A tyrosine just short of the end of the target chain lies among all three VH loops of the starting antibody Fv. The target is a barstar (barnase inhibitor) domain-containing protein from Paenibacillus. All structures and binding effects described here are computed, not measured.

Target: MLSNIKELFGDLDFFSKQVAEADLSTIMFEKYDFSKGYMAIDTIFTKCDQFLNLKEAFAAIFCKELHDMHEWDISTQHSPDDLQWIKAIKEIWIPENYLKFEGIQLEFVDVNNFIKKVEYDLESLNVTKTAANNFFMKITENPEVIRLKKGHVYDKFFCQNNDYYFIYEWGIYA

Starting Fv: VH: QVQLQESGPGLVKPSQTLSLTCSFSGFSLTGSRSGVGWIRQPSGKGLEWLAHIENDDEKDYNPSLKSRLTISKDTSKNQVSLKITSVTAADTAVYFCARSLIGEKLEFDWGQGTLVTVSS VL: DIQMTQSTSSLSASVGDRVTITCRASQDVRNLLSWYQQKPGKAVKLLIYYASNLASGVPSRFSGSGSGTDYTLTISSLQQEDFATYFCLQILDIPLTFGQGTKLEIK

Modelled complex:
């Protein structure tokens, strides 16, 4: 299931090409973002049935994340699919964010602990389960959860349930 | 290393607009999930948070001052600016900018501050 | 607005003392609280974040505790360089708000 994600980061040429080959125009994503003060939750969902396999789905959602967040100092004059975009992913974004800072940890997480964290985070933002019903229904449907990156005031999870692949990212800006 | 430096006019007359610039190095508002905020401190008094801008241009303002504040960034210059309109003596303070970062640990790097005096 | 109250504005202590500084929030801030140290002519320094985590490069004699509305900064054995003003900051809600500060002075 999610255990194969580690293989993608073991071959940066392959992963960078998979990200670059993702055709975001044909893929449906749903985003649910919440914030209050310096605390934020950012999520991206995509249906499993749009993809042949986990590798394709992960590359697509990763590409969507990078594109939406502008995490790299990537020139606005280049498209996601051009050579400079691929080079930036491979040589800047991955090394600076994952390999330089302890890398991707790929720690499996107990589902009940993950759900409790989501509930706690929503409560901190004064978002009720009722007010976020669509989001909460998607997250709590028996997911398999891997923590991609962990900090004292930062968590990033990659998750899969029967219907969706999704990212849950929580953090505090200060 | 992360460094932030505030610059401003030093002296501003009442009713004018105060303009402040935060120049920073060691990070970019386009390459990581980050932001820059402004805090001020009147002489011998407490700290007051003013505004914050994120790398995706999302902005937050202190509601008590929101009608007078404008925060903006120039990503190509690694600068964040704050404008305060219609200043009075109450706006006399040391002004700090500070980095915010969402990541592995909380980092909140401050500049040294710049004094702005509002006087006729 | 969330009010942050440091009921003690000034505290006198001697080197070697155990010092406790308190901060009370007007509502539960869910551990979204930091402690800062300010000295004249120096950059403000983060000591503690998320109520109890020690910031990088901060001596282990500093610690934070508390939850809900009541938070505490403790210096276990006061050193000469620890005489400064200490602020708490809540980051749960806008506007972000600081406590009034507690000035720690030589007795």

Numbering runs sequentially along each chain rather than by an antibody scheme; binder residues carry a VH or VL label. That tyrosine is target Tyr173, met by VH Arg33, Glu54, Ser100 and Ile102. Target Tyr38 sits between VH and VL, while VL covers target Val153 and Ile172. Each design is built on the best so far, called the parent.

Predicted binding to the target, given threonine in place of VH Ser100 and tryptophan in place of VL Tyr50, drops. In the parent, the CDR-H3 serine lies against target Tyr173, and the CDR-L2 tyrosine covers target Val153 and Ile172. The variant yields no reliable pose, so crowding by either larger side chain is only a guess. Neither mutation is kept.

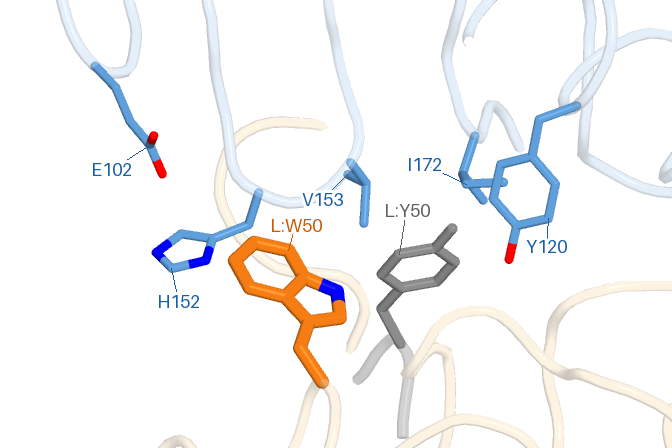
Tryptophan (orange) in place of VL Tyr50 (gray), with target residues including His152, Val153 and Ile172 in blue. Here and below, any dashes link polar atoms that lie close in one sampled model; only those that persist from model to model count as bonds in the text.

With tyrosine in place of VL Leu92, modelled binding holds about steady. The CDR-L3 leucine only grazes target Lys36, Gly37 and Ser124. Tyrosine rests against Lys36 and Ser124, hydrogen-bonding to the lysine and to the serine's backbone. Those bonds may do little more than replace bonds to water, and the parent stays.

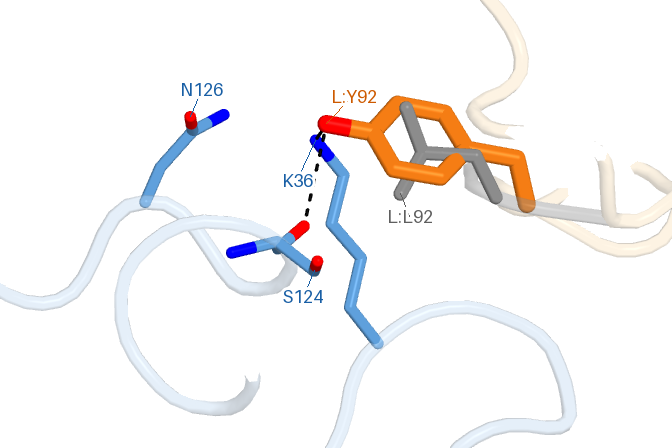
Tyrosine in place of VL Leu92, with target Lys36, Ser124 and Asn126.

Relative to the parent, asparagine in place of VL Arg30 and isoleucine in place of VL Leu32 make the predicted interaction far weaker. The CDR-L1 arginine forms a salt bridge with target Glu123 and hydrogen bonds with target Ser124 and the Tyr120 backbone; the leucine touches target Met39 and Ile172. Asparagine lacks arginine's reach and charge, and isoleucine branches closer to the backbone. Either could matter, but the variant cannot be placed with confidence. Both are discarded.

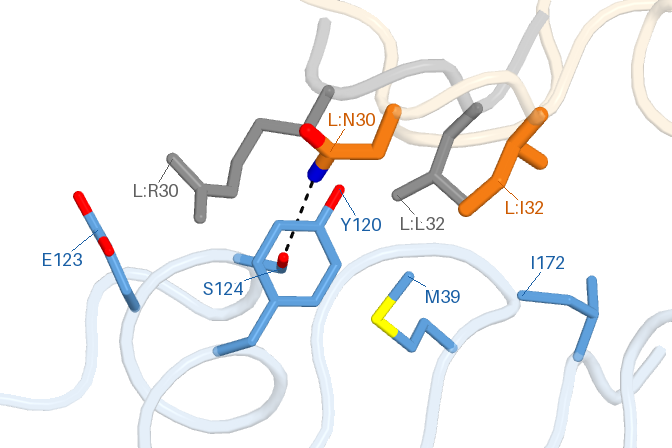
Asparagine in place of VL Arg30 and isoleucine in place of VL Leu32, with target Met39, Glu123, Ser124 and Ile172.

The variant with isoleucine in place of VH Gly35 is predicted to bind more tightly than the parent. This CDR-H1 glycine has no lasting contact with the target, whereas isoleucine reaches both target Tyr38 and Tyr173. Filling the space beside those rings with nonpolar surface probably outweighs the loss of the hydrogen bond from VH Trp49 to Tyr38. This design becomes the parent.

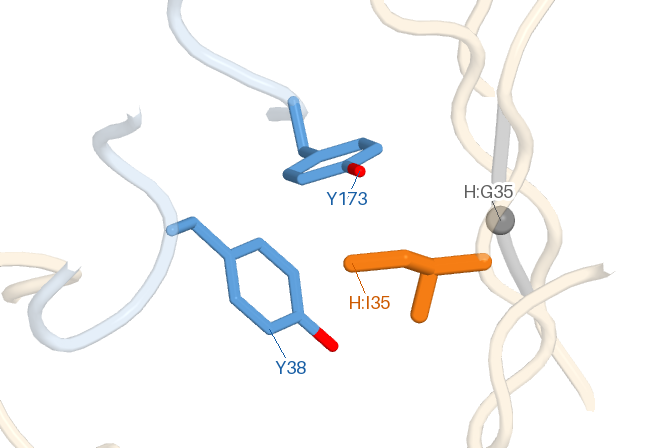
Isoleucine in place of VH Gly35, with target Tyr38 and Tyr173.

Computed binding, given isoleucine in place of VH Leu101 and proline in place of VH Glu104, rises. Both lie in CDR-H3. Position 101 goes from no steady contact to brushing target Tyr173. The glutamate rests on target Phe101, and proline keeps that contact while adding target Lys149 and Tyr154. A nonpolar residue may suit these aromatic neighbours better than a carboxylate, though the mutations cannot be credited separately. Both carry forward.

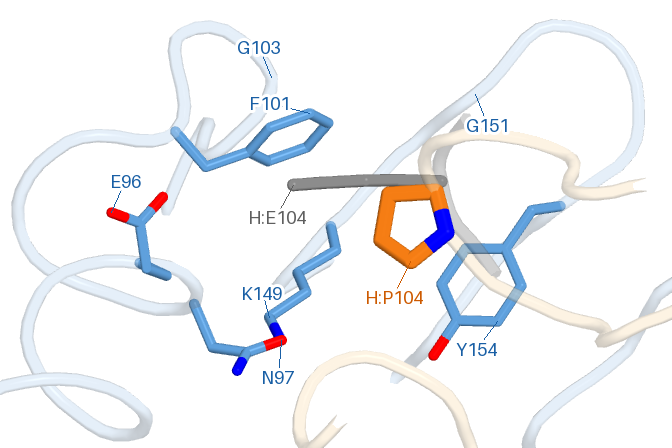
Proline in place of VH Glu104, with target Phe101, Lys149 and Tyr154.

With tryptophan in place of VL Leu32, predicted binding weakens sharply. Leucine fits against target Met39 and Ile172, and the tryptophan variant has no dependable pose. The likely reading is that this hydrophobic patch has too little room for an indole ring. Leucine stays.

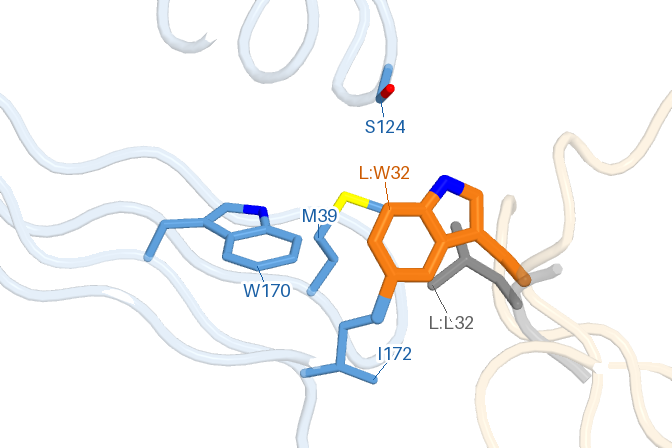
Tryptophan in place of VL Leu32, with target Met39, Trp170 and Ile172.

Compared with the parent, tyrosine in place of VH Phe27 and isoleucine in place of VH Arg33 make the modelled interaction much weaker. In CDR-H1, phenylalanine lies against target Asp73 and Ile74, while tyrosine finds no stable partner. Isoleucine keeps arginine's contact with target Tyr173 and adds Met69, but gives up Ala40 and the salt bridge to Asp42. VH Glu54 also leaves Tyr173. The missing charge pair is a plausible cause, though not an isolated one, and both mutations are dropped.

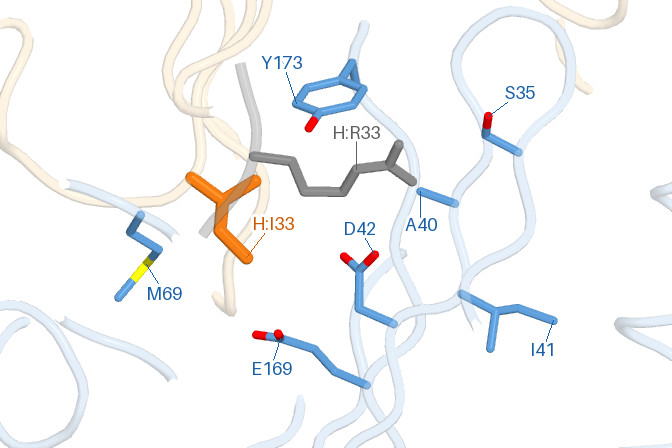
Isoleucine in place of VH Arg33, with target Ala40, Asp42, Met69 and Tyr173.

The design with lysine in place of VH Gly103 is expected to bind less tightly than the parent. The CDR-H3 glycine only skims target Tyr154. Lysine forms salt bridges with target Asp42 and Glu169, and VL Ile91 gains contact with target Ala174, so the contacts do not explain the loss. The loop may need glycine's backbone freedom. The parent is retained.

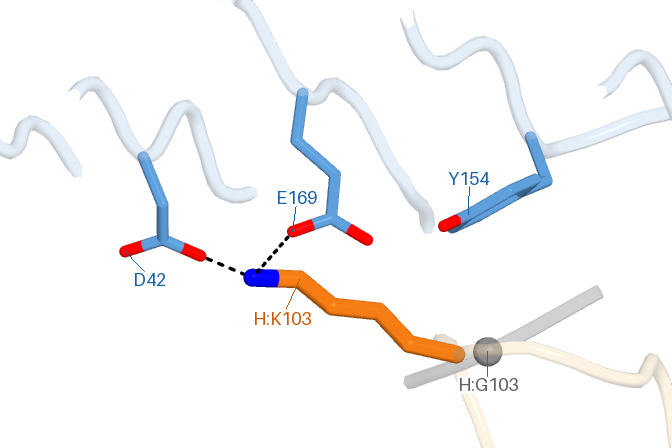
Lysine in place of VH Gly103, with target Asp42, Tyr154 and Glu169.

Predicted binding, given alanine in place of VH Ser100, stays roughly level. Alanine still touches target Tyr173 but loses serine's hydrogen bond to the backbone of target Ala174. Meanwhile VH Arg33 gains a hydrogen bond to Tyr173, and VL Asn53 leaves target His152. The hydroxyl appears dispensable, or its loss is offset. Serine remains.

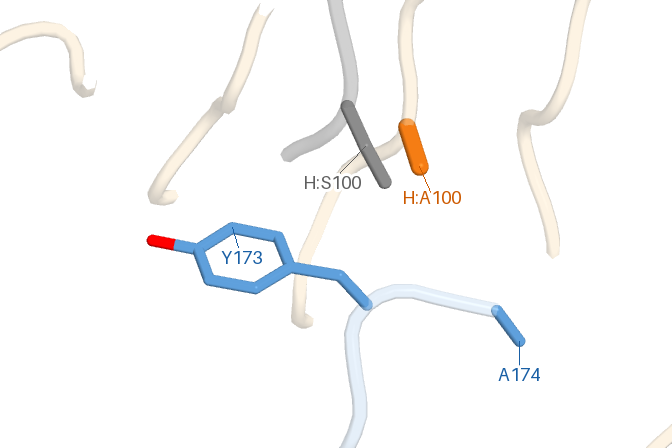
Alanine in place of VH Ser100, with target Tyr173 and Ala174.

With asparagine in place of VH Asp56 and threonine in place of VL Ile91, computed binding improves. Neither residue at VH 56, in CDR-H2, holds a target contact. In CDR-L3, threonine lies against target Tyr38 and shares a main-chain hydrogen bond with it, just as isoleucine does. The contacts leave the gain unexplained, although shedding a negative charge might help against a site with several acidic residues. Both mutations join the parent.

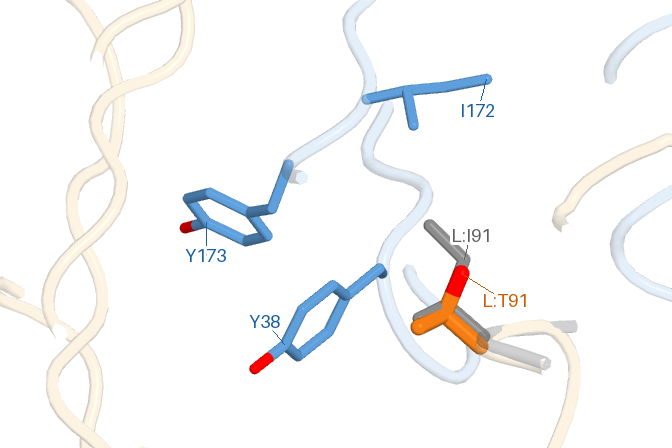
Threonine in place of VL Ile91, with target Tyr38, Ile172 and Tyr173.

Relative to the parent, leucine in place of VH Glu58 and valine in place of VH Pro104 make the predicted interaction neither clearly stronger nor weaker. Either residue at VH 58, in CDR-H2, merely brushes target Ser35. Valine keeps proline's contacts with target Lys149 and Tyr154 and adds target Gly103 and Lys150, while VL Arg30 regains its salt bridge with target Glu123. Proline's ring therefore seems not to be essential here. Neither mutation is adopted.

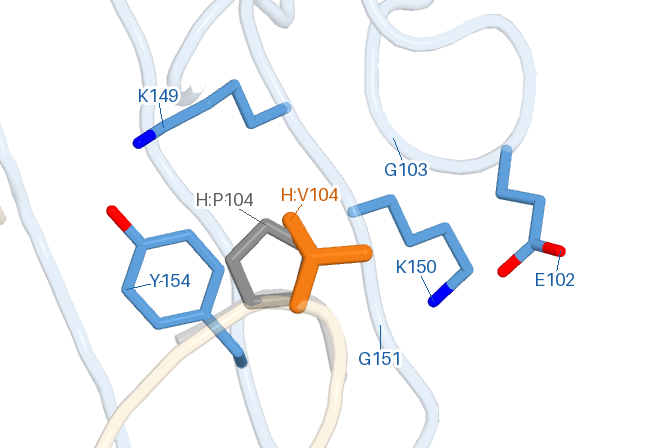
Valine in place of VH Pro104, with target Gly103, Lys149, Lys150 and Tyr154.

The variant with histidine in place of VH Ser34 and isoleucine in place of VL Tyr50 is modelled to bind far less tightly than the parent. The CDR-H1 serine grazes target Glu71 and Tyr173, and histidine only the latter. Isoleucine still covers target Val153 and Ile172. However, the pose shifts: VH Leu29 loses target Trp93 and Asn97, and VH Ser32 loses its hydrogen bond to target Glu169. A new salt bridge from VH Arg33 to Glu169 apparently cannot compensate. Either mutation could drive the shift, and neither is kept.

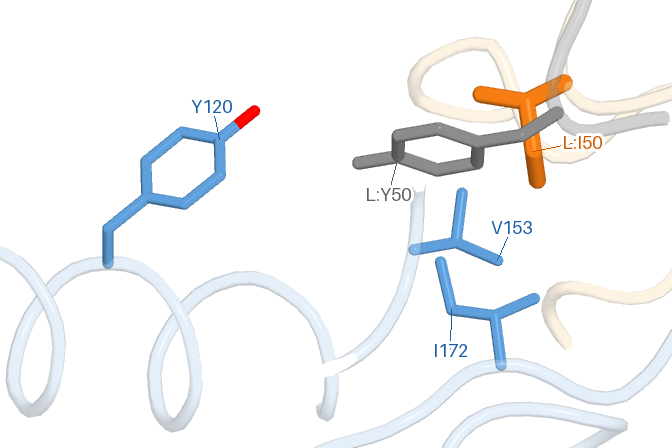
Isoleucine in place of VL Tyr50, with target Tyr120, Val153 and Ile172.

Expected binding, given leucine in place of both VH Gly103 and VH Pro104, drops steeply. VH Leu103 trades glycine's light touch on target Tyr154 for Val153 and Ala174, while VH Leu104 retains target Lys149 and Tyr154. Despite gains elsewhere, VH Leu106 leaves Ala174, and the hydrogen bonds from VH Leu29 to target Asn97 and from VH Ser32 to target Glu169 disappear. Together with the lysine result, this suggests that VH 103 takes large side chains poorly, though the second leucine may contribute. The parent stands.

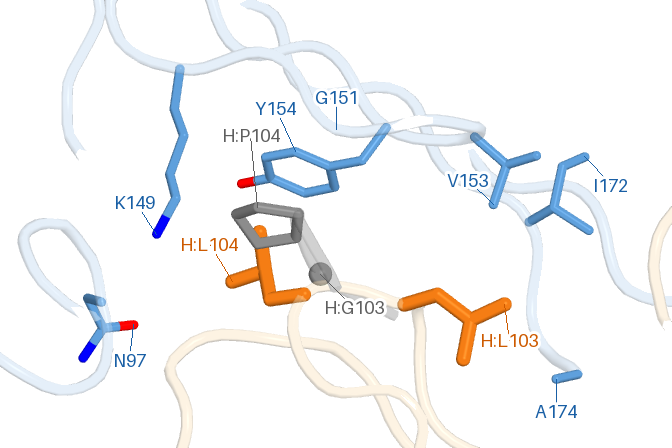
Leucine in place of both VH Gly103 and VH Pro104, with target Lys149, Val153, Tyr154 and Ala174.

With proline in place of VH Leu106 and tyrosine in place of VL Leu92, predicted binding improves. The CDR-H3 proline keeps leucine's contact with target Ala174. Tyrosine again turns glancing contacts into packing against target Lys36 and a hydrogen bond to the target Ser124 backbone. Ala174 gains a main-chain hydrogen bond with VH Ile101 and contact with VL Tyr49, but loses its bond to VL Tyr36; VH Thr30 reaches target Glu96. Since the tyrosine alone is neutral on an earlier parent, proline may help by reshaping its loop, but the gain belongs to the pair. Both are kept.

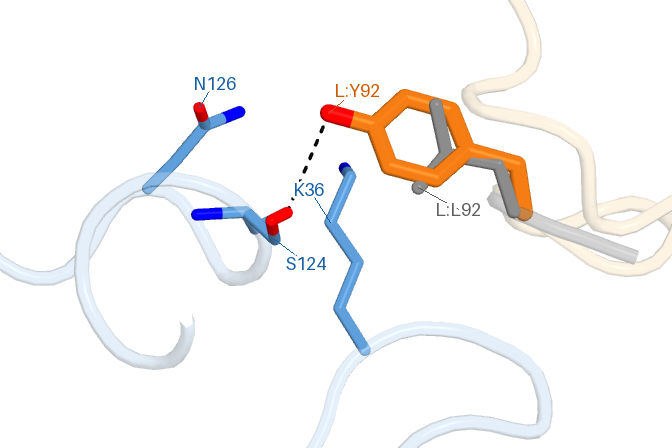
Tyrosine in place of VL Leu92, with target Lys36, Ser124 and Asn126.

This design is the best overall, predicted to bind far better than the starting Fv and with a confidently modelled interface. It carries VH Ile35, Asn56, Ile101, Pro104 and Pro106, with VL Thr91 and Tyr92.

Final Fv: VH: QVQLQESGPGLVKPSQTLSLTCSFSGFSLTGSRSIVGWIRQPSGKGLEWLAHIENNDEKDYNPSLKSRLTISKDTSKNQVSLKITSVTAADTAVYFCARSIIGPKPEFDWGQGTLVTVSS VL: DIQMTQSTSSLSASVGDRVTITCRASQDVRNLLSWYQQKPGKAVKLLIYYASNLASGVPSRFSGSGSGTDYTLTISSLQQEDFATYFCLQTYDIPLTFGQGTKLEIK

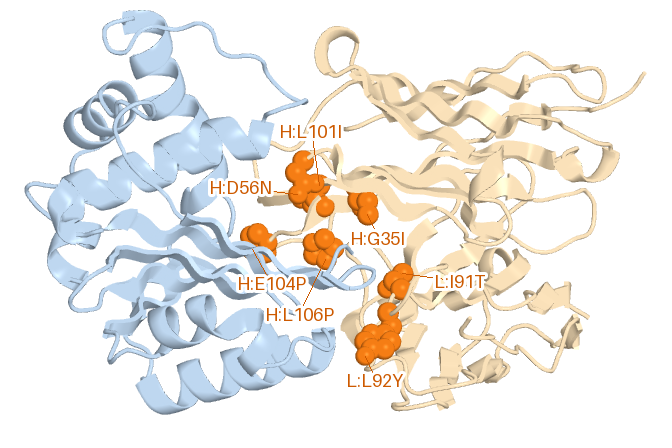
The whole final complex, with the target pale blue, the binder pale orange and side chains that differ from the start as orange spheres.

The predictions favor a binder that surrounds target Tyr38 and the chain end, Ile172 to Ala174, with closely fitting nonpolar groups. That means isoleucine at VH 35 against both tyrosines, and an unchanged VH Ile102, VL Leu32 and probably VL Tyr50 around Ile172. Polar support comes from VH Arg33 pairing with target Asp42, and from main-chain bonds joining VL 91 to Tyr38 and VH 101 to Ala174. In CDR-H3, they favor glycine at 103, a compact nonpolar residue such as proline or valine at 104, and proline at 106 when accompanied by VL Tyr92.

They argue against large side chains at VH 103 and tryptophan at VL 32. Replacing VH Phe27, Arg33 or Ser34, or VL Arg30 or Tyr50, also looks risky, though that evidence comes only from paired mutations. Extra salt bridges or hydrogen bonds do not by themselves ensure better predicted binding to this target.